Side-chain changes in an antibody Fv against a DUF1798 family protein

The starting design was an antibody Fv modelled against a DUF1798 family protein from Bacillaceae, sitting across two helical stretches and their adjoining loops. All structures and binding effects described here were computed rather than measured.

Target sequence: MEKHKLKELTEQLYKYNNEAHETFLNHRETGEKGDFFLEVKPFADQIKIICDEWEPLAVKWALQEKPKNLHPMQICNTAENIQMVSIRAFFPESSLKRFISHIQSIDFILRRMLEELDRE

Starting design: VH: QVQLVQSGAEVKKPGASVKVSCKASGYNFTKAAYHWVRQAPGQGLEWIGYIRGSDGGAYYNQKFKNRVTMTRDTSTSTAYMELSRLRSEDTAVYYCARVILRVGPKPTRKVIWGQGTTLTVSS VL: DIQMTQSPSSLSASVGDRVTITCKASQSLTLGGFNFLNWYQQKPGKAPKLLIYAASNLGSGVPSRFSGSGSGTDFTLTISPVQAEDFATYYCQQNYDYPYTFGAGTKLELK

The predicted pose of the binder on its target:
């Protein structure tokens, strides 16, 4: 049950990371920024709600199961980074290289977790 | 139907300034950024910069930064580009453009262009 | 600035032909699996028209005889079969980094 919940939350964050990536590319293409109350805050708040439940479960899992090359610090950094990109995705002035680097780092950790959770 | 209608042709002397207008209709003006692109006679395309309709935030190609100013008037749905200290090499057709995102089951992109404004800079 | 080199500068074709235009960037335009490369068509006295965005996606209302491919620094626009209305100048354009830059153009002429 707890591991099933962790997998479900990790899959949700994986989907939201992809949505943040697509959102940024769209805003960069049009040059428009997101509306704070209609777009930015609802997206960021939803990701924060998921992260608040996900992070303690993921850290506990990493400490107990000791998956190869997945450390609690990487999980904490991922929670911080996905919340940051969830906001920056709506601003075309965000650095392209920095934004994509964060998207890729988040994607790597979440995919690694899903692979380990499927094995176990 | 989305349209961008630009102001008419201009003839200027070196050292003068020009202000080109781009009036949008058929869509929410503040939901877009407006790009400016020029084309010298017989030459390719050159990007000048853009301005956001919503807040007037602008970004300029550094080649033009000290000579170009972009503004907009939300009450008339019009974007403006002003180029100062004109030189003969500024002779070109100046275009405004905006991107439209098509959402739905098959998302895609479209760019709407103004008809162009011819600027001639000669002594 | 990212330099965009198009080849050839001009070519002649007949209706029904397959033509290929290439574009080479001075640095990679690929990041995060996305290609920051567009293709435009321009006819004399007219504004440009978007054909292809993100290297391979058709713009709205663009016929499927246009296709784009490539990644990194090397990109290709293909027209097959060429129609009478396709005789125009074609530009590649990068939107990877400011300032956005265009290739010098490729003029497609009726043979």
């Amino acid at each position: 049950m707890e591991k099933h919940k962790l997998k479900e939350l990790t899959e949700q964050l994986y989907k939201y990371n992809n949505e943040a990536h697509e959102t940024f590319l769209n805003h960069r293409e049009t040059g428009e920024k997101g509306d704070f109350f209609l777009e930015v805050k609802p997206f960021a708040d939803q990701i924060k709600i998921i992260c608040d439940e996900w992070e303690p479960l993921a850290v506990k899992w990493a400490l107990q199961e000791k998956p190869k090359n997945l450390h609690p610090m990487q999980i904490c950094n991922t929670a911080e980074n996905i919340q940051m990109v969830s906001i920056r995705a709506f601003f075309p002035e965000s650095s392209l290289k920095r934004f994509i680097s964060h998207i890729q780092s988040i994607d790597f950790i979440l995919r690694r977790m899903l692979e380990e959770l499927d094995r176990e | 139907q989305v349209q961008l209608v630009q102001s008419g042709a201009e003839v200027k002397k070196p050292g003068a300034s020009v202000k080109v207008s781009c009036k949008a209709s058929g869509y929410n003006f503040t939901k877009a950024a407006y790009h400016w692109v020029r084309q010298a006679p017989g030459q390719g395309l050159e990007w000048i910069g853009y301005i956001r309709g919503s807040d007037g935030g602008a970004y300029y190609n550094q080649k033009f930064k000290n000579r170009v100013t972009m503004t907009r008037d939300t009450s008339t749905s019009t974007a403006y580009m002003e180029l100062s200290r004109l030189r003969s090499e500024d002779t070109a057709v100046y275009y405004c453009a905006r991107v439209i995102l098509r959402v739905g089951p098959k998302p895609t992109r479209k760019v709407i262009w103004g008809q162009g404004t011819t600027l001639t800079v000669s002594s | 600035d990212i330099q965009m080199t198009q080849s050839p500068s001009s070519l002649s074709a007949s209706v029904g032909d397959r033509v290929t235009i290439t574009c080479k960037a001075s640095q990679s335009l690929t990041l995060g699996g996305f290609n920051f490369l567009n293709w435009y068509q321009q006819k004399p006295g007219k504004a440009p028209k978007l054909l292809i965005y993100a290297a391979s996606n058709l713009g709205s209302g663009v016929p499927s005889r246009f296709s784009g491919s490539g990644s990194g620094t090397d990109f290709t626009l293909t027209i097959s079969p060429v129609q009478a209305e396709d005789f125009a100048t074609y530009y590649c354009q990068q939107n990877y980094d400011y300032p956005y830059t265009f290739g010098a153009g490729t003029k497609l002429e009726l043979k």

Numbering is sequential along each chain, and binder residues are marked heavy or light. The heavy chain covered the target from Asn26 to Lys33, with salt bridges from heavy Arg52 to target Glu93 and from heavy Asp55 to target Lys33. Light Leu31, Phe34, Phe36 and Tyr96 lay over a largely nonpolar patch formed by target Leu25, Leu96, Lys97 and Ile100.

Adding heavy V99E/light Y96D to the binder was predicted to make binding far weaker. Heavy Val99 in CDR-H3 had rested against target Glu29 and Thr30, while light Tyr96 in CDR-L3 had covered target Leu96 and Lys97. The candidate could not be placed reliably, so its contacts are unknown. An acid beside target Glu29 and the loss of an aromatic ring were both plausible costs.

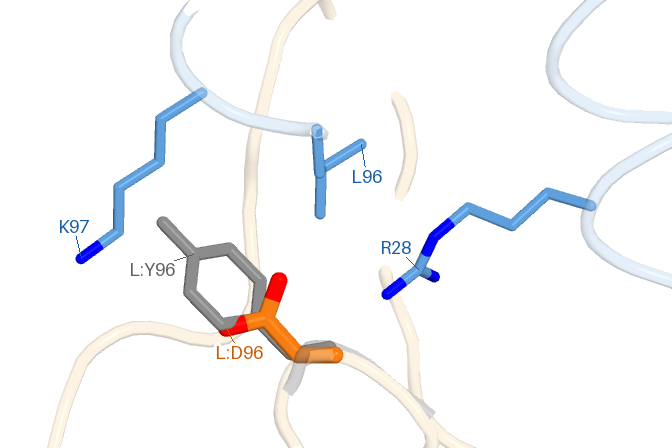
Light Y96D, overlaid on the earlier design's pose, with the old side chain gray, the new one orange and target Arg28, Leu96 and Lys97 blue. These views use one predicted model apiece and draw its polar contacts as dashes; the description keeps to bonds found in a majority of the models.

The light Y100R candidate's predicted engagement with the target intensified. Light Tyr100 in CDR-L3 had only grazed target Arg28, whereas arginine hydrogen-bonded to the backbone of target Arg28 and Glu29, probably helped by its reach and multiple donors. Heavy His35 gained a bond to the target Thr30 backbone, and heavy Tyr50 met target Gly31 and Glu93, although light Asn95 lost its backbone bond to target Arg28. This became the running best.

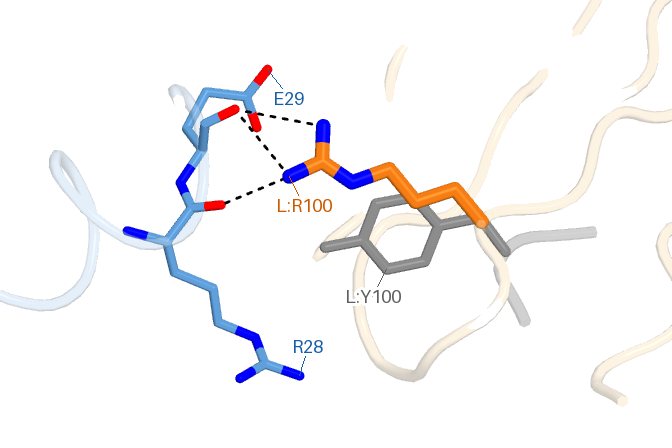
Light Y100R with target Arg28 and Glu29.

With heavy S54Y, the binder was expected to grip the target less well. Heavy Ser54 in CDR-H2 had brushed target Lys33, and tyrosine found no stable partner. Heavy Asp55 lost its packing against that lysine, while heavy Arg52 came close to its like charge and left target Gly31. The larger ring may have unsettled its neighbours.

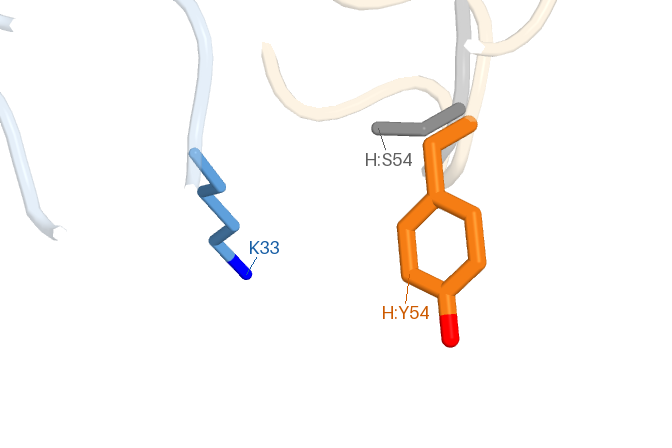
Heavy S54Y with target Lys33.

Judged against the running best, heavy V99I conferred improved predicted binding. In that design the valine had leaned only on target Thr30, but isoleucine reached target Glu29 too. One extra carbon presumably filled spare room while preserving the branched shape. The change was carried forward.

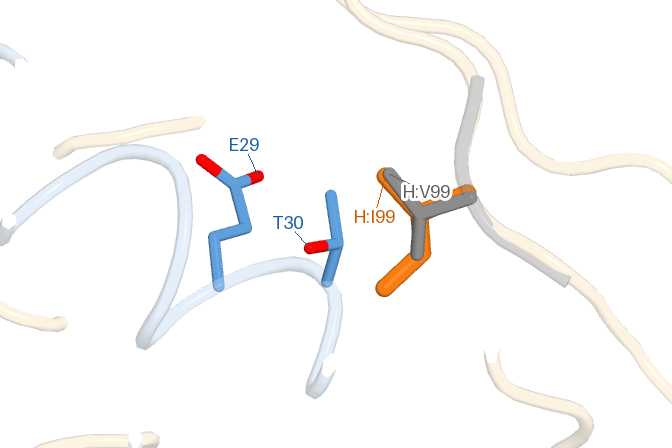
Heavy V99I with target Glu29 and Thr30.

With light Y96F, the modelled binder appeared to bind about as tightly as the running best. Phenylalanine kept the backbone hydrogen bond to target Arg28 and the contact with target Leu96, and also touched target Lys97. The hydroxyl therefore seemed to contribute little. Tyrosine stayed.

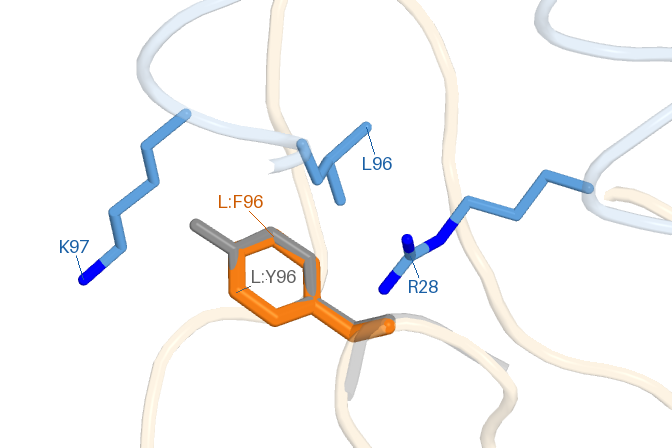
Light Y96F with target Arg28, Leu96 and Lys97.

Introducing heavy R52E was predicted to weaken binding greatly. Heavy Arg52 in CDR-H2 had stretched along target Gly31, Glu32 and Lys33 and paired with target Glu93. Glutamate retained only the lysine contact and put a negative charge near target Glu93, probably turning attraction into repulsion.

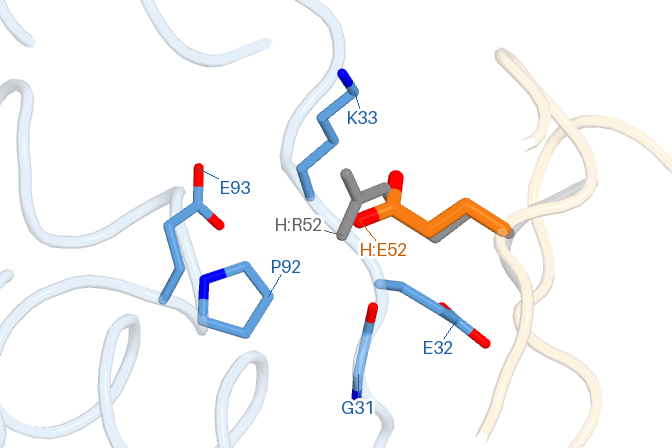
Heavy R52E with target Gly31, Glu32, Lys33, Pro92 and Glu93.

The heavy Y50N/R109Y candidate's computed engagement faded sharply. Heavy Tyr50 in CDR-H2 had covered target Gly31 and hydrogen-bonded to target Glu93, and asparagine held neither. Heavy Arg109 in CDR-H3 had bonded to target Asn26 and formed a salt bridge with target Glu29. Tyrosine still touched and hydrogen-bonded to that glutamate, but offered no opposite charge. Contacts shifted elsewhere too, and the cost could not be divided between the changes.

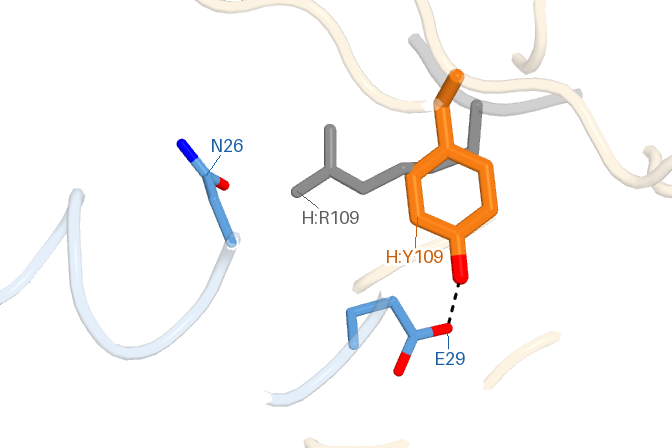
Heavy R109Y with target Asn26 and Glu29.

With heavy R52L/light F36M, the binder was predicted to grip far worse. No dependable placement emerged from which to read new contacts. Leucine could not reproduce the arginine's salt bridge to target Glu93, and methionine replaced a CDR-L1 ring that had lain against target Leu25 and Leu96. Either loss, or both, could have mattered.

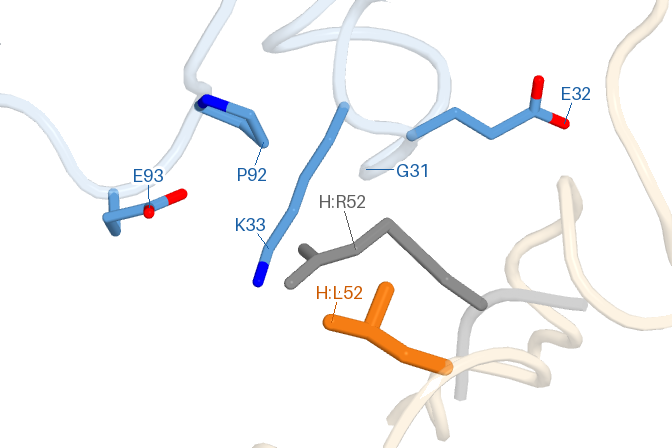
Heavy R52L with target Gly31, Glu32, Lys33, Pro92 and Glu93.

Compared with the running best, light F34Y/N95T improved computed binding. The ring at light 34 in CDR-L1 stayed against target Leu25, and threonine in CDR-L3, like asparagine before it, only skimmed target Arg28 and Glu29. Heavy Arg52 gained a hydrogen bond to the target Gly31 backbone, but contacts at the changed positions did not explain the gain. Both changes were carried forward.

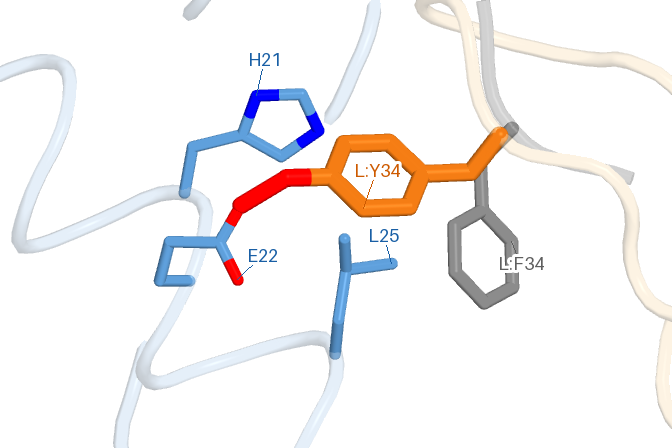
Light F34Y with target His21, Glu22 and Leu25.

With heavy L101V/light Y96W, the binder appeared in the prediction to hold about as tightly. Shortening heavy Leu101 in CDR-H3 preserved contact with target Asn26 but gave up target Thr30. Tryptophan matched the tyrosine's contacts with target Arg28, Leu96 and Lys97, and light Tyr98 gained a bond to the target Arg28 backbone. The changes may have been neutral or offset each other, and neither was kept.

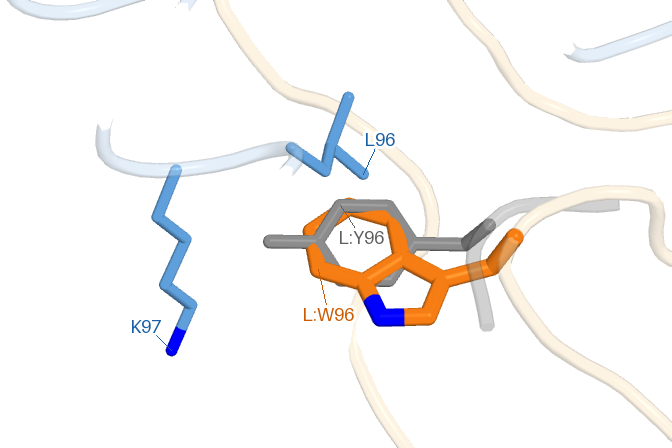
Light Y96W with target Leu96 and Lys97.

Adding heavy K31T/light Y34L was expected to make binding much weaker. Heavy Lys31 in CDR-H1 had formed a salt bridge with target Glu39, whereas threonine scarcely reached target Glu32. Leucine at light 34 still met target Leu25, and heavy Arg52 lost its bond to target Gly31. The missing charge pair was a plausible cause, though removing the ring may also have counted.

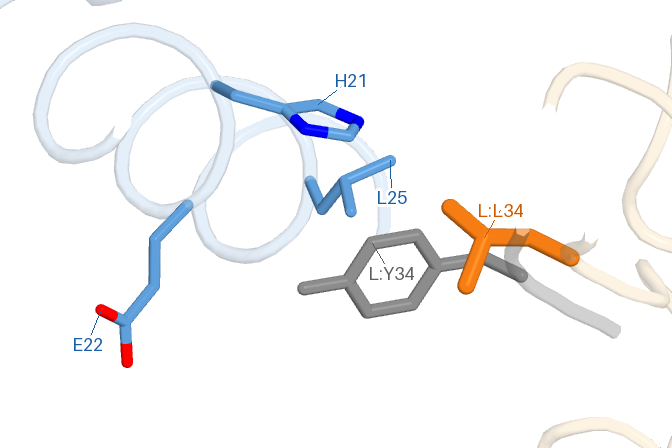
Light Y34L with target His21, Glu22 and Leu25.

The heavy R52N/light Y96F candidate's predicted engagement declined. Asparagine hydrogen-bonded to the backbone of target Gly31 and Lys33, but lost the arginine's packing against target Gly31 and Glu32. Phenylalanine kept target Arg28 and Leu96 while losing target Lys97. Since light Y96F alone had made little difference earlier, the shorter side chain at heavy 52 was the likelier cause.

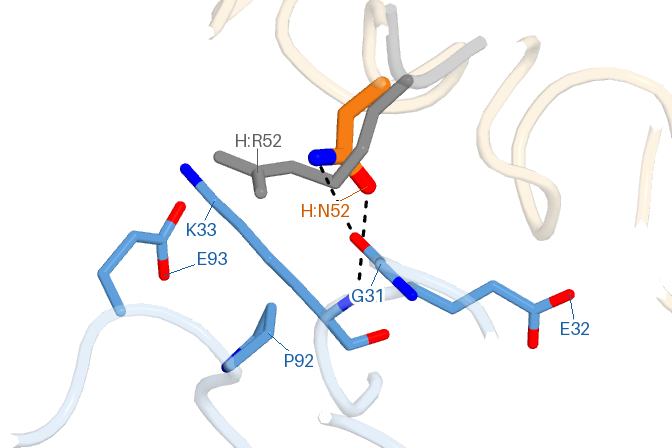
Heavy R52N with target Gly31, Glu32, Lys33, Pro92 and Glu93.

With heavy A32Y/Y50H, the binder's modelled grip worsened. Tyrosine at heavy 32 in CDR-H1 settled against target Glu32, which alanine had hardly touched, and histidine at heavy 50 still covered target Gly31. However, heavy Arg98 lost a salt bridge to target Glu32, and heavy Arg52 lost its bond to target Gly31. These losses may have outweighed the new contacts, with neither change clearly responsible.

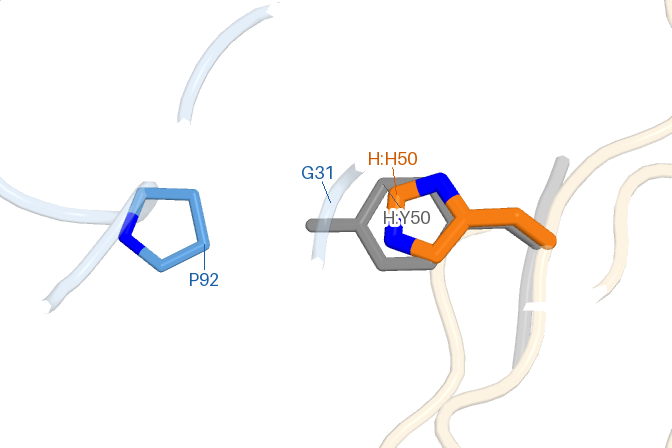
Heavy Y50H with target Gly31 and Pro92.

Judged against the running best, heavy Y50I/R52Y diminished predicted binding. Isoleucine made no lasting contact where the ring had met target Gly31. The new tyrosine at heavy 52 lay against target Gly31 and Pro92, but lacked the arginine's hydrogen bond and its reach to target Glu32 and Lys33. Heavy His35 and light Arg100 each lost a bond to the target backbone, suggesting that a ring in the neighbouring spot seated the target differently.

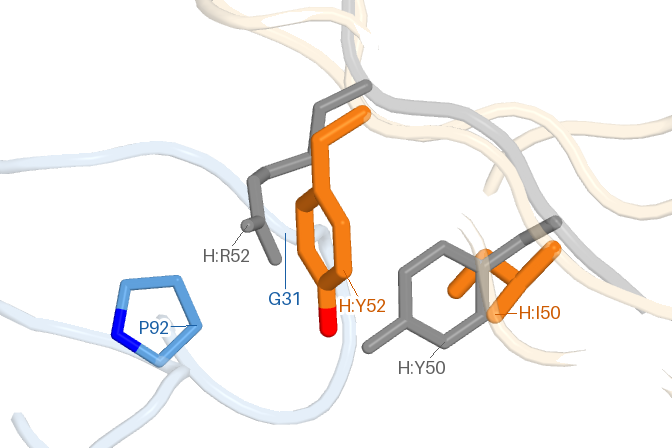
Heavy Y50I/R52Y with target Gly31 and Pro92, the old binder overlaid on the new pose.

With heavy Y50L, the modelled binder appeared to bind far less tightly. Leucine made only glancing contact with target Gly31, and heavy Arg52 lost its bond to that residue's backbone. Glycine leaves the backbone exposed, and a flat ring probably covers it better than a branched side chain does.

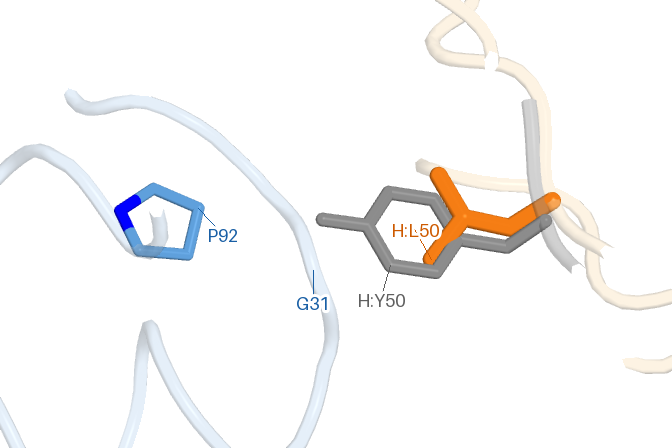
Heavy Y50L with target Gly31 and Pro92.

Adding heavy L101I was predicted to make binding tighter. Isoleucine kept the leucine's contacts with target Asn26 and Thr30 and added target Glu29, to which light Thr95 also gained a hydrogen bond. Leucine and isoleucine are the same size, so the benefit probably came from branching closer to the backbone. The change was kept.

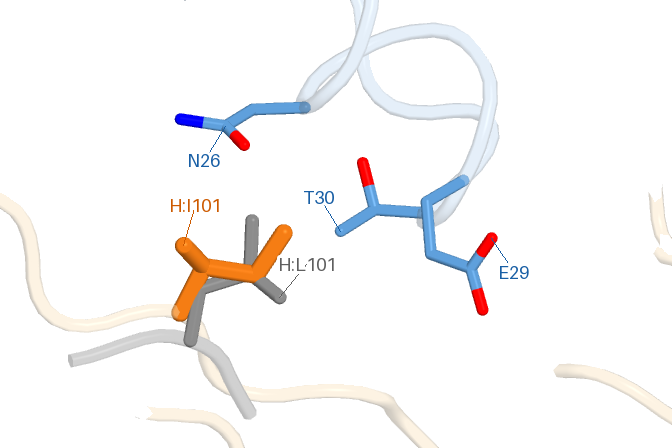
Heavy L101I with target Asn26, Glu29 and Thr30.

The best design overall combined heavy V99I/L101I with light F34Y/N95T/Y100R. It was predicted to bind far better than the start, with a confidently modelled interface.

Final design: VH: QVQLVQSGAEVKKPGASVKVSCKASGYNFTKAAYHWVRQAPGQGLEWIGYIRGSDGGAYYNQKFKNRVTMTRDTSTSTAYMELSRLRSEDTAVYYCARIIIRVGPKPTRKVIWGQGTTLTVSS VL: DIQMTQSPSSLSASVGDRVTITCKASQSLTLGGYNFLNWYQQKPGKAPKLLIYAASNLGSGVPSRFSGSGSGTDFTLTISPVQAEDFATYYCQQTYDYPRTFGAGTKLELK

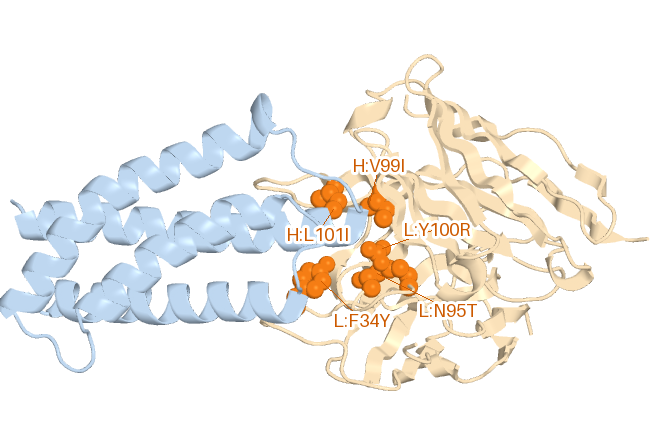
The final complex, with the target pale blue, the binder pale orange and side chains that differ from the start as orange spheres.

Against this target, the predictions favored a close fit around its stretch from Arg28 to Lys33. That meant isoleucines at heavy 99 and 101 against target Glu29 and Thr30, arginine at light 100 to bond with the backbone, tyrosine at heavy 50 over target Gly31, and arginine at heavy 52 to span the loop and reach target Glu93. Less directly, paired changes supported positive charges at heavy 31 and 109, facing target Glu39 and Glu29 respectively. They also supported aromatic rings at light 34, 36 and 96 over target Leu25 and Leu96, with light 96 seemingly tolerant of different rings. The predictions disfavored acids near target Glu93 and probably Glu29, a bulky ring at heavy 54, and every candidate that replaced heavy Tyr50 or Arg52.